Client: The target is the PaaD-like protein (DUF59) from Cardiobacterium hominis: MGAANKPRSDKNHHTDDKQQNPKGHPMTTDADTLPYDPDNVPYNKDPDDPGLSPVEKDIILALKGVYDPEIPVDIYELGLIYALKYNKKTGKTDIHMTLTAPGCPVAGVMPDWVKDAVEAVDGVLECEVHMEWDPPWGMEMMSLRAKIELNMI

The starting minibinder is: ESPREEFIRRHRELLEEFRRIKSEIRERRARGGDEEELRREHRRAFREYLREMEELVEEYRRALREERRRQ

The two are predicted to dock like this:
Amino acid sequence: MGAANKPRSDKNHHTDDKQQNPKGHPMTTDADTLPYDPDNVPYNKDPDDPGLSPVEKDIILALKGVYDPEIPVDIYELGLIYALKYNKKTGKTDIHMTLTAPGCPVAGVMPDWVKDAVEAVDGVLECEVHMEWDPPWGMEMMSLRAKIELNMI
Amino acid sequence: ESPREEFIRRHRELLEEFRRIKSEIRERRARGGDEEELRREHRRAFREYLREMEELVEEYRRALREERRRQ
């Protein structure tokens, strides 16, 4: 009766229990829950936002270098990034992202593409990609620029 | 090969090429290479990767428009 390794979202999330570290983490998002507000996605900071470090700006630029083959716009303008967390002390980046459809044929490779692109940024030592399905992605998450480029408006 | 399959293949190839360049820079850094020179090479490779990816997407969009016109 071997349990099929079903592609349930909890598998993408269950190993973080090894995180075991609320006390090494005093004032940032401390939740065993989401590091983002599901009612306030996507993460869409302007790369020229003065609150961003140079590394964070480059992480955004790297994300804009990853394209969705089904909707050929970069994944940042599509609104697929739900959270971007760069730890300047360790060089680790955590990316929380989704896909335009859960059964997308590129679902198996998109996280690898994102990891590779973000780890290519000078100052990033490691990138971990977390797949998220809540909220589900919709076309309203696309930037105005993306909608114009696709002739939607 | 469809335009979509070609796009996915070439997207992967560009990423793999950039990863190889980063690996070479990382090895040179570990051997005591000049940090300033290595950062400049890294930045240059990053800009070139982004440019090549934009060109790939433009080619793909054109191919999709041609396909739609034939249908």

Consultant: However plausible they look, the structures and binding effects here are all computed, not measured.

Client: The first step is H42→Y, in the binder's second helix. H42 hydrogen-bonds to the backbone of target A120 and rests against target D122. What happens?

Consultant: It scores far below the starting design, which remains our reference. The variant has no reliable placement on the target, so I can only infer that tyrosine is too long to make histidine's backbone bond.

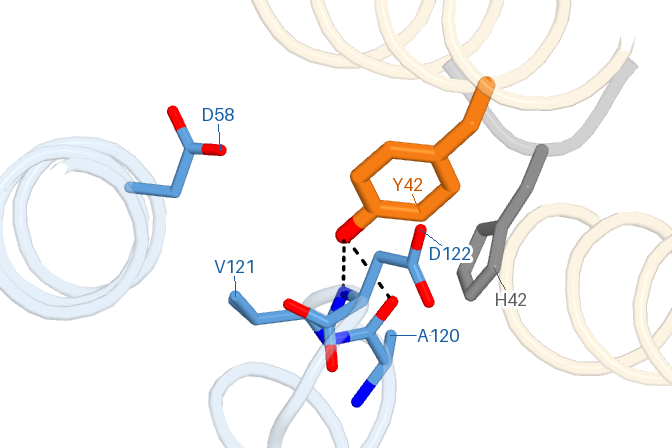
H42→Y beside target D58, A120, V121 and D122, with the old side chain gray, the new one orange and target residues blue. Each close-up shows one of several predicted models, with close polar atoms joined by dashes; only those that persist from model to model count as bonds in the text.

Client: Further along that helix, R61 lies against target P72, bonds to its backbone and forms a salt bridge with target E149. What about R61→I?

Consultant: That is predicted to destabilize the complex severely, and no convincing bound arrangement emerges. Isoleucine has neither a charge nor a side-chain hydrogen-bond donor, so it probably forfeits both polar links.

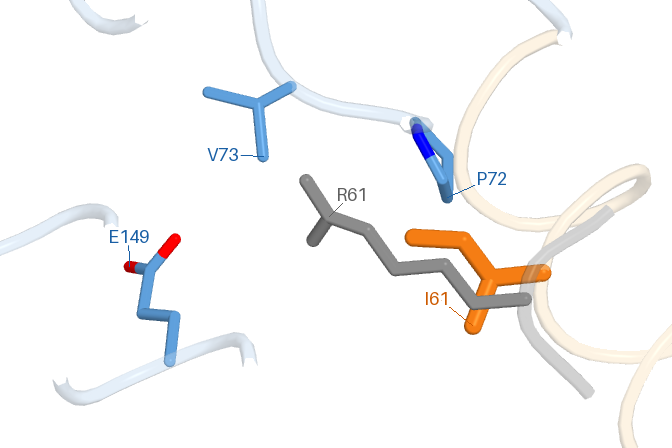
R61→I near target P72, V73 and E149.

Client: In the binder's first helix, I8 nestles against target P69, V106 and W113. How does I8→T fare?

Consultant: It scores far below the reference, with its position on the target uncertain. Threonine is smaller and more polar, presumably a poor partner for three hydrophobic side chains.

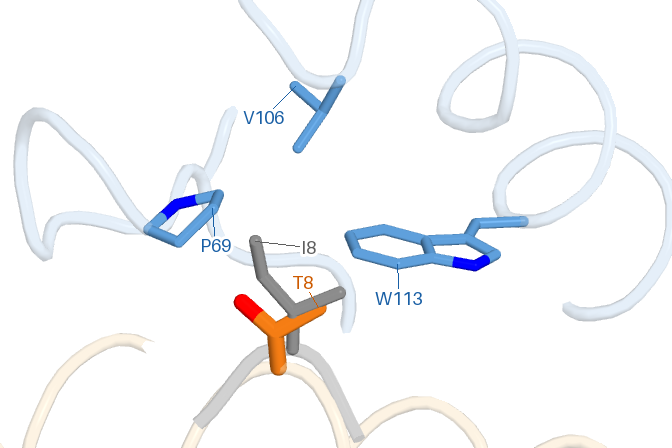
I8→T with target P69, V106 and W113.

Client: And R12→L, one turn on? R12 only grazes target V109 and W113.

Consultant: The prediction is a large destabilization, again without a trustworthy docking. Such faint contacts don't explain it. R12 stays, and the reference is still the starting design.

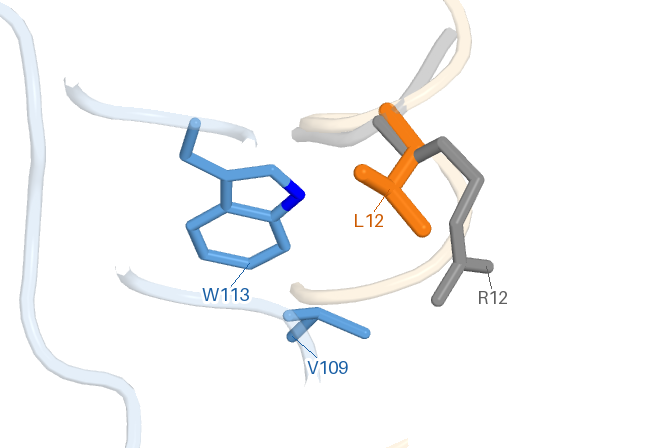
R12→L near target V109 and W113, with the variant laid onto the earlier design's pose.

Client: R4, near the start of the first helix, forms a salt bridge with target E70 and touches target P105. What does R4→M do?

Consultant: This change is predicted to stabilize the complex, and it enters the reference. M4 settles against target P69 and E70, while binder L50 picks up a contact with target L61. A slimmer, uncharged side chain may fit this loop well enough to outweigh the lost salt bridge.

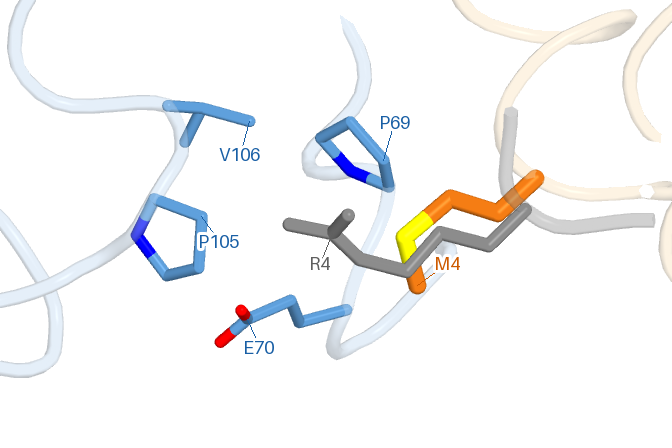
R4→M among target P69, E70, P105 and V106.

Client: Next is R19→K. In the current reference, R19 touches target D116 and A120 and makes salt bridges with target D116 and E119.

Consultant: Lysine scores above arginine, so K19 is carried forward with M4. It keeps only the packing and salt bridge with D116, and binder Y49 loses its bond to the backbone of target G65. The contacts don't account for the gain, though a smaller charged tip may suit this acidic helix.

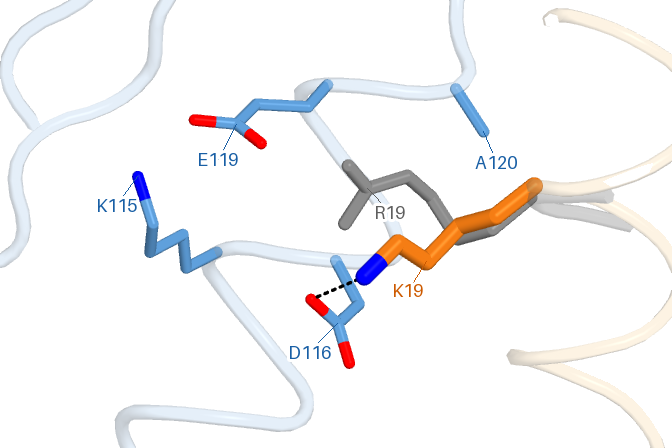
R19→K alongside target K115, D116, E119 and A120.

Client: Binder L50, in the second helix, leans on target L61. What comes of L50→A?

Consultant: The complex is predicted to be much less stable. A50 has no lasting contact with the target. Y49 regains its bond, but the binder's first helix gives up the backbone bonds from H11 to target Y67 and from K22 to target E119, along with L15's contact with target D116. Leucine's bulk may help seat both helices.

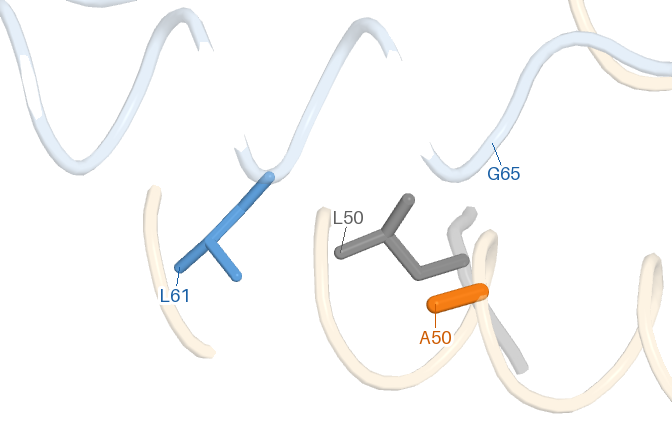
L50→A near target L61 and G65.

Client: What about E6→R, a charge reversal in the first helix? E6 has no regular partner on the target.

Consultant: It scores level with the reference, so E6 stays. Arginine finds no partner either, although binder H42 adds a contact with target V121. Charge probably matters little this far from the target.

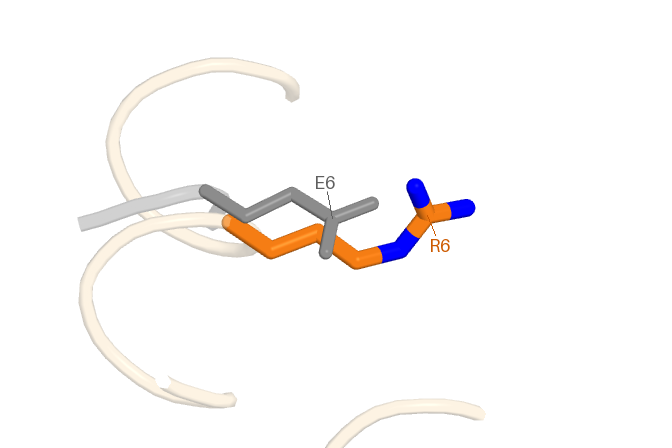
E6→R, with no target residue close enough to draw.

Client: V57, in the second helix, sits against target Y67. How does V57→A do?

Consultant: It scores above the reference and joins M4 and K19. Alanine still touches Y67, though binder M53 no longer does. Binder H42 gains a contact with target V121 and a bond to the backbone of target D122. The smaller side chain may let the helix settle more comfortably, and alanine also favors helices more than valine does.

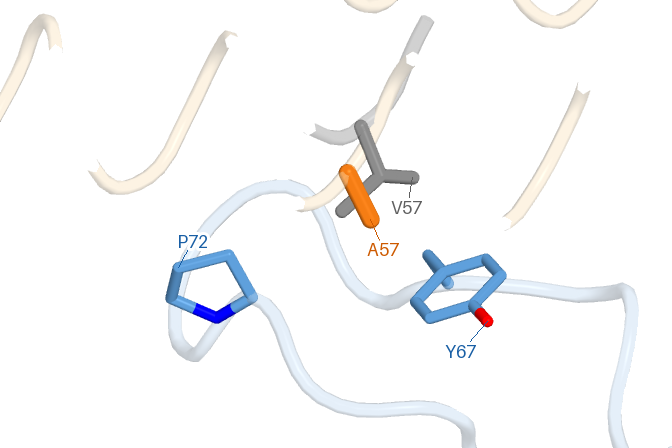
V57→A beside target Y67 and P72.

Client: One turn later, binder Y60 lies across target P69 and P72 and hydrogen-bonds to the P69 backbone. And Y60→F?

Consultant: A large loss of stability is predicted. Phenylalanine touches both prolines but lacks the hydroxyl for that bond. Binder M4 also loses target E70, and H42 loses its bond to target D122. Since only the hydroxyl is removed, it likely anchors this part of the interface.

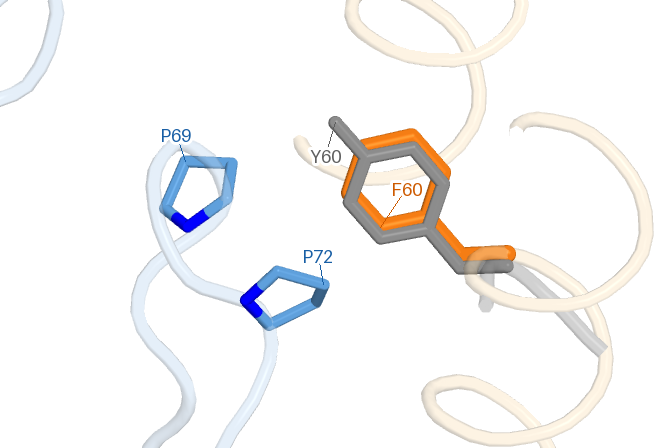
Y60→F against target P69 and P72.

Client: S2, in the binder's opening loop, makes no sustained contact with the target. What does S2→T give?

Consultant: The two score about alike, and S2 is kept. Threonine doesn't engage the target either, so its extra methyl group presumably has nothing to act on.

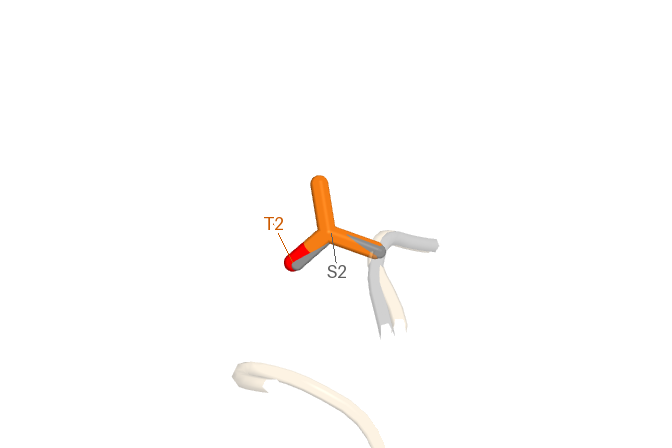
S2→T, with no target residue within drawing range.

Client: Its neighbor P3 begins the first helix and also stays clear of the target. What about P3→L?

Consultant: Predicted stability is essentially unchanged, and the reference keeps P3. Leucine makes no lasting contact, which suggests that hydrophobic surface adds little without a partner.

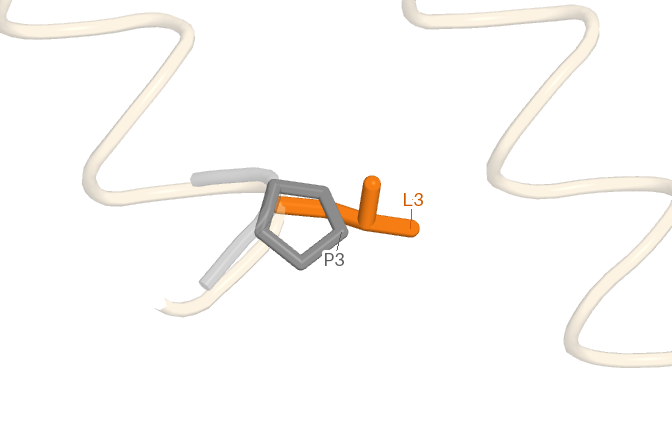
P3→L, with no target residue near enough to show.

Client: Back to Y60, with its two target prolines and its bond to the P69 backbone. How does Y60→M compare?

Consultant: It scores far below the reference. Methionine holds only P72, and binder I8 loses P69 too. Binder M53 gains target G65 and Y67, but binder E58 ends up near target E149, where like charges repel. As with phenylalanine, the missing hydrogen bond is the likely cause, perhaps compounded here by the missing ring.

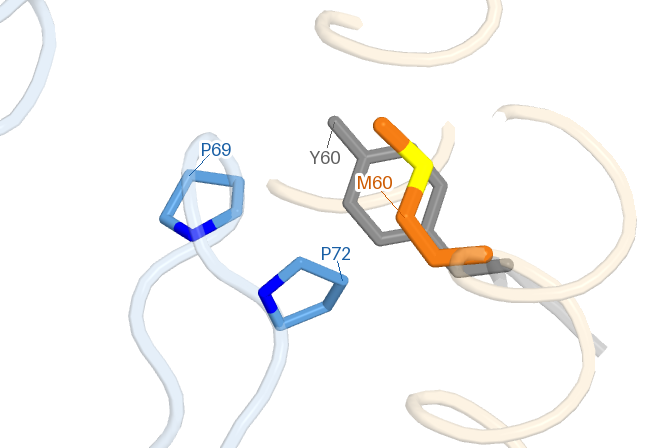
Y60→M next to target P69 and P72.

Client: And L50→R, where the binder's leucine meets target L61?

Consultant: This is predicted to destabilize the complex, though less drastically than alanine. Arginine still reaches L61, binder H11 adds packing on target Y67, and binder Y49 touches target G65 and bonds to its backbone. Those additions don't rescue it. Arginine's long stem may partly stand in for leucine, while its charge suits a hydrophobic neighbor poorly.

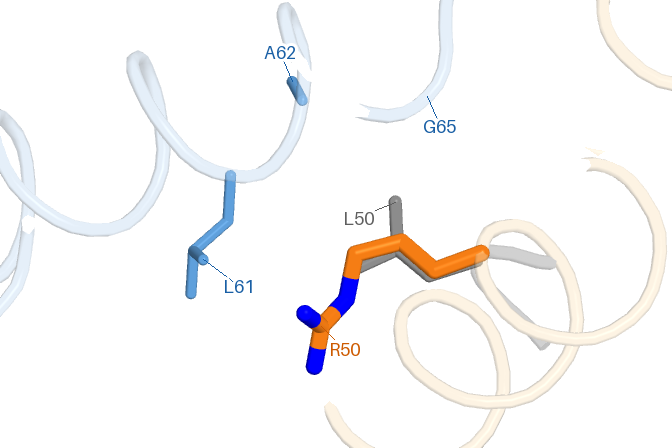
L50→R near target L61, A62 and G65.

Client: L15, midway along the first helix, fits against target W113, D116 and A117. What happens with L15→M?

Consultant: Methionine scores below leucine, so L15 stays. It touches the same residues, but binder H11 loses target V66 and its bond to the Y67 backbone, and H42 loses its bond to target D122. Leucine's compact, branched shape may keep the binder in better register.

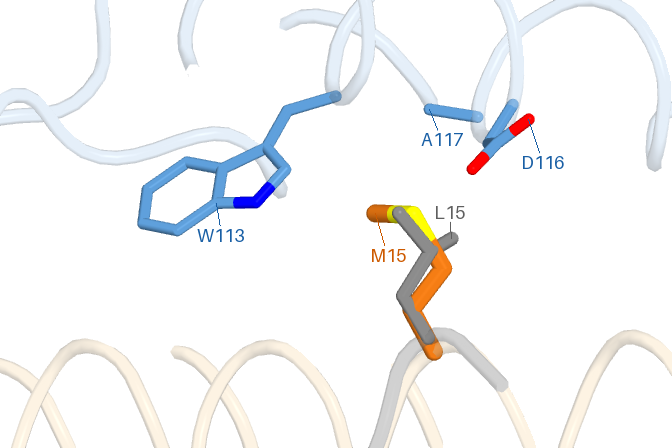
L15→M with target W113, D116 and A117.

Client: Binder M4 now rests on target P69, E70 and V106. What about M4→Q?

Consultant: It scores on a par with the reference, which keeps M4. Glutamine gives up V106 but still touches P69, and it hydrogen-bonds to both the P69 backbone and E70. Polar bonds seem to make up for hydrophobic packing, so the earlier gain over arginine may owe more to size or neutrality than to methionine itself.

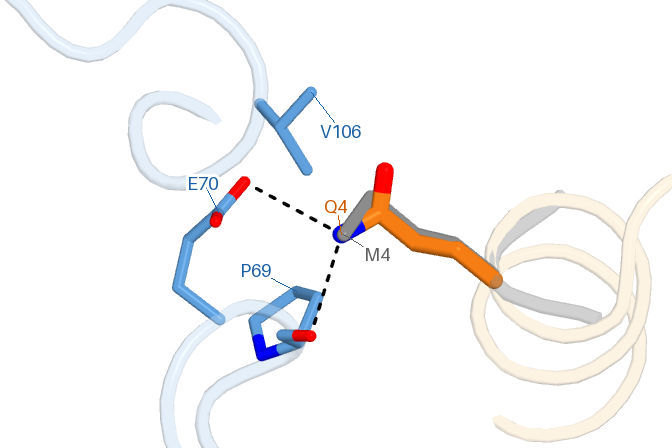
M4→Q among target P69, E70 and V106.

Client: Which design is best overall?

Consultant: The one carrying R4→M/R19→K/V57→A, which scores far above the start and has a confidently predicted interface: ESPMEEFIRRHRELLEEFKRIKSEIRERRARGGDEEELRREHRRAFREYLREMEELAEEYRRALREERRRQ

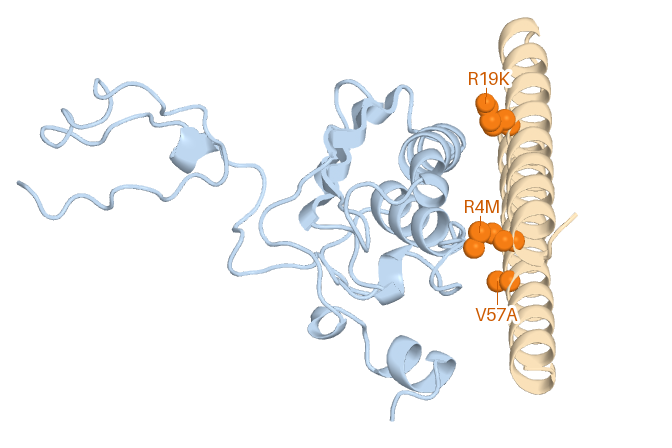
The whole final complex, with the target pale blue, the binder pale orange and the side chains that differ from the start as orange spheres.

Client: So what does this target want from a binder?

Consultant: The predictions favor two helices that combine well-fitted hydrophobic side chains with hydrogen bonds to the target's backbone. On the first helix, they favor I8 against target P69 and W113, L15 against target W113 and A117, and an uncharged methionine or glutamine at 4 beside target P69 and E70. Lysine is preferred to arginine at 19, opposite target D116, and R12 is worth keeping for reasons that remain unclear.

On the second helix, they favor H42 for the backbone of target A120 and D122, leucine at 50 for target L61, and a small alanine at 57 against target Y67. Y60 supplies a hydroxyl for the target's P69 backbone, and R61 links target P72 and E149. Binder F7, H11, F18, K22, R29, R43, F46 and L64 also make contacts in the final model, but none is varied here. Positions 2, 3 and 6 tolerate the changes tried.

The predictions argue against tyrosine at 42, a smaller polar residue at 8, methionine at 15, a tiny or charged residue at 50, and any change that removes the hydrogen-bonding group at 60 or 61.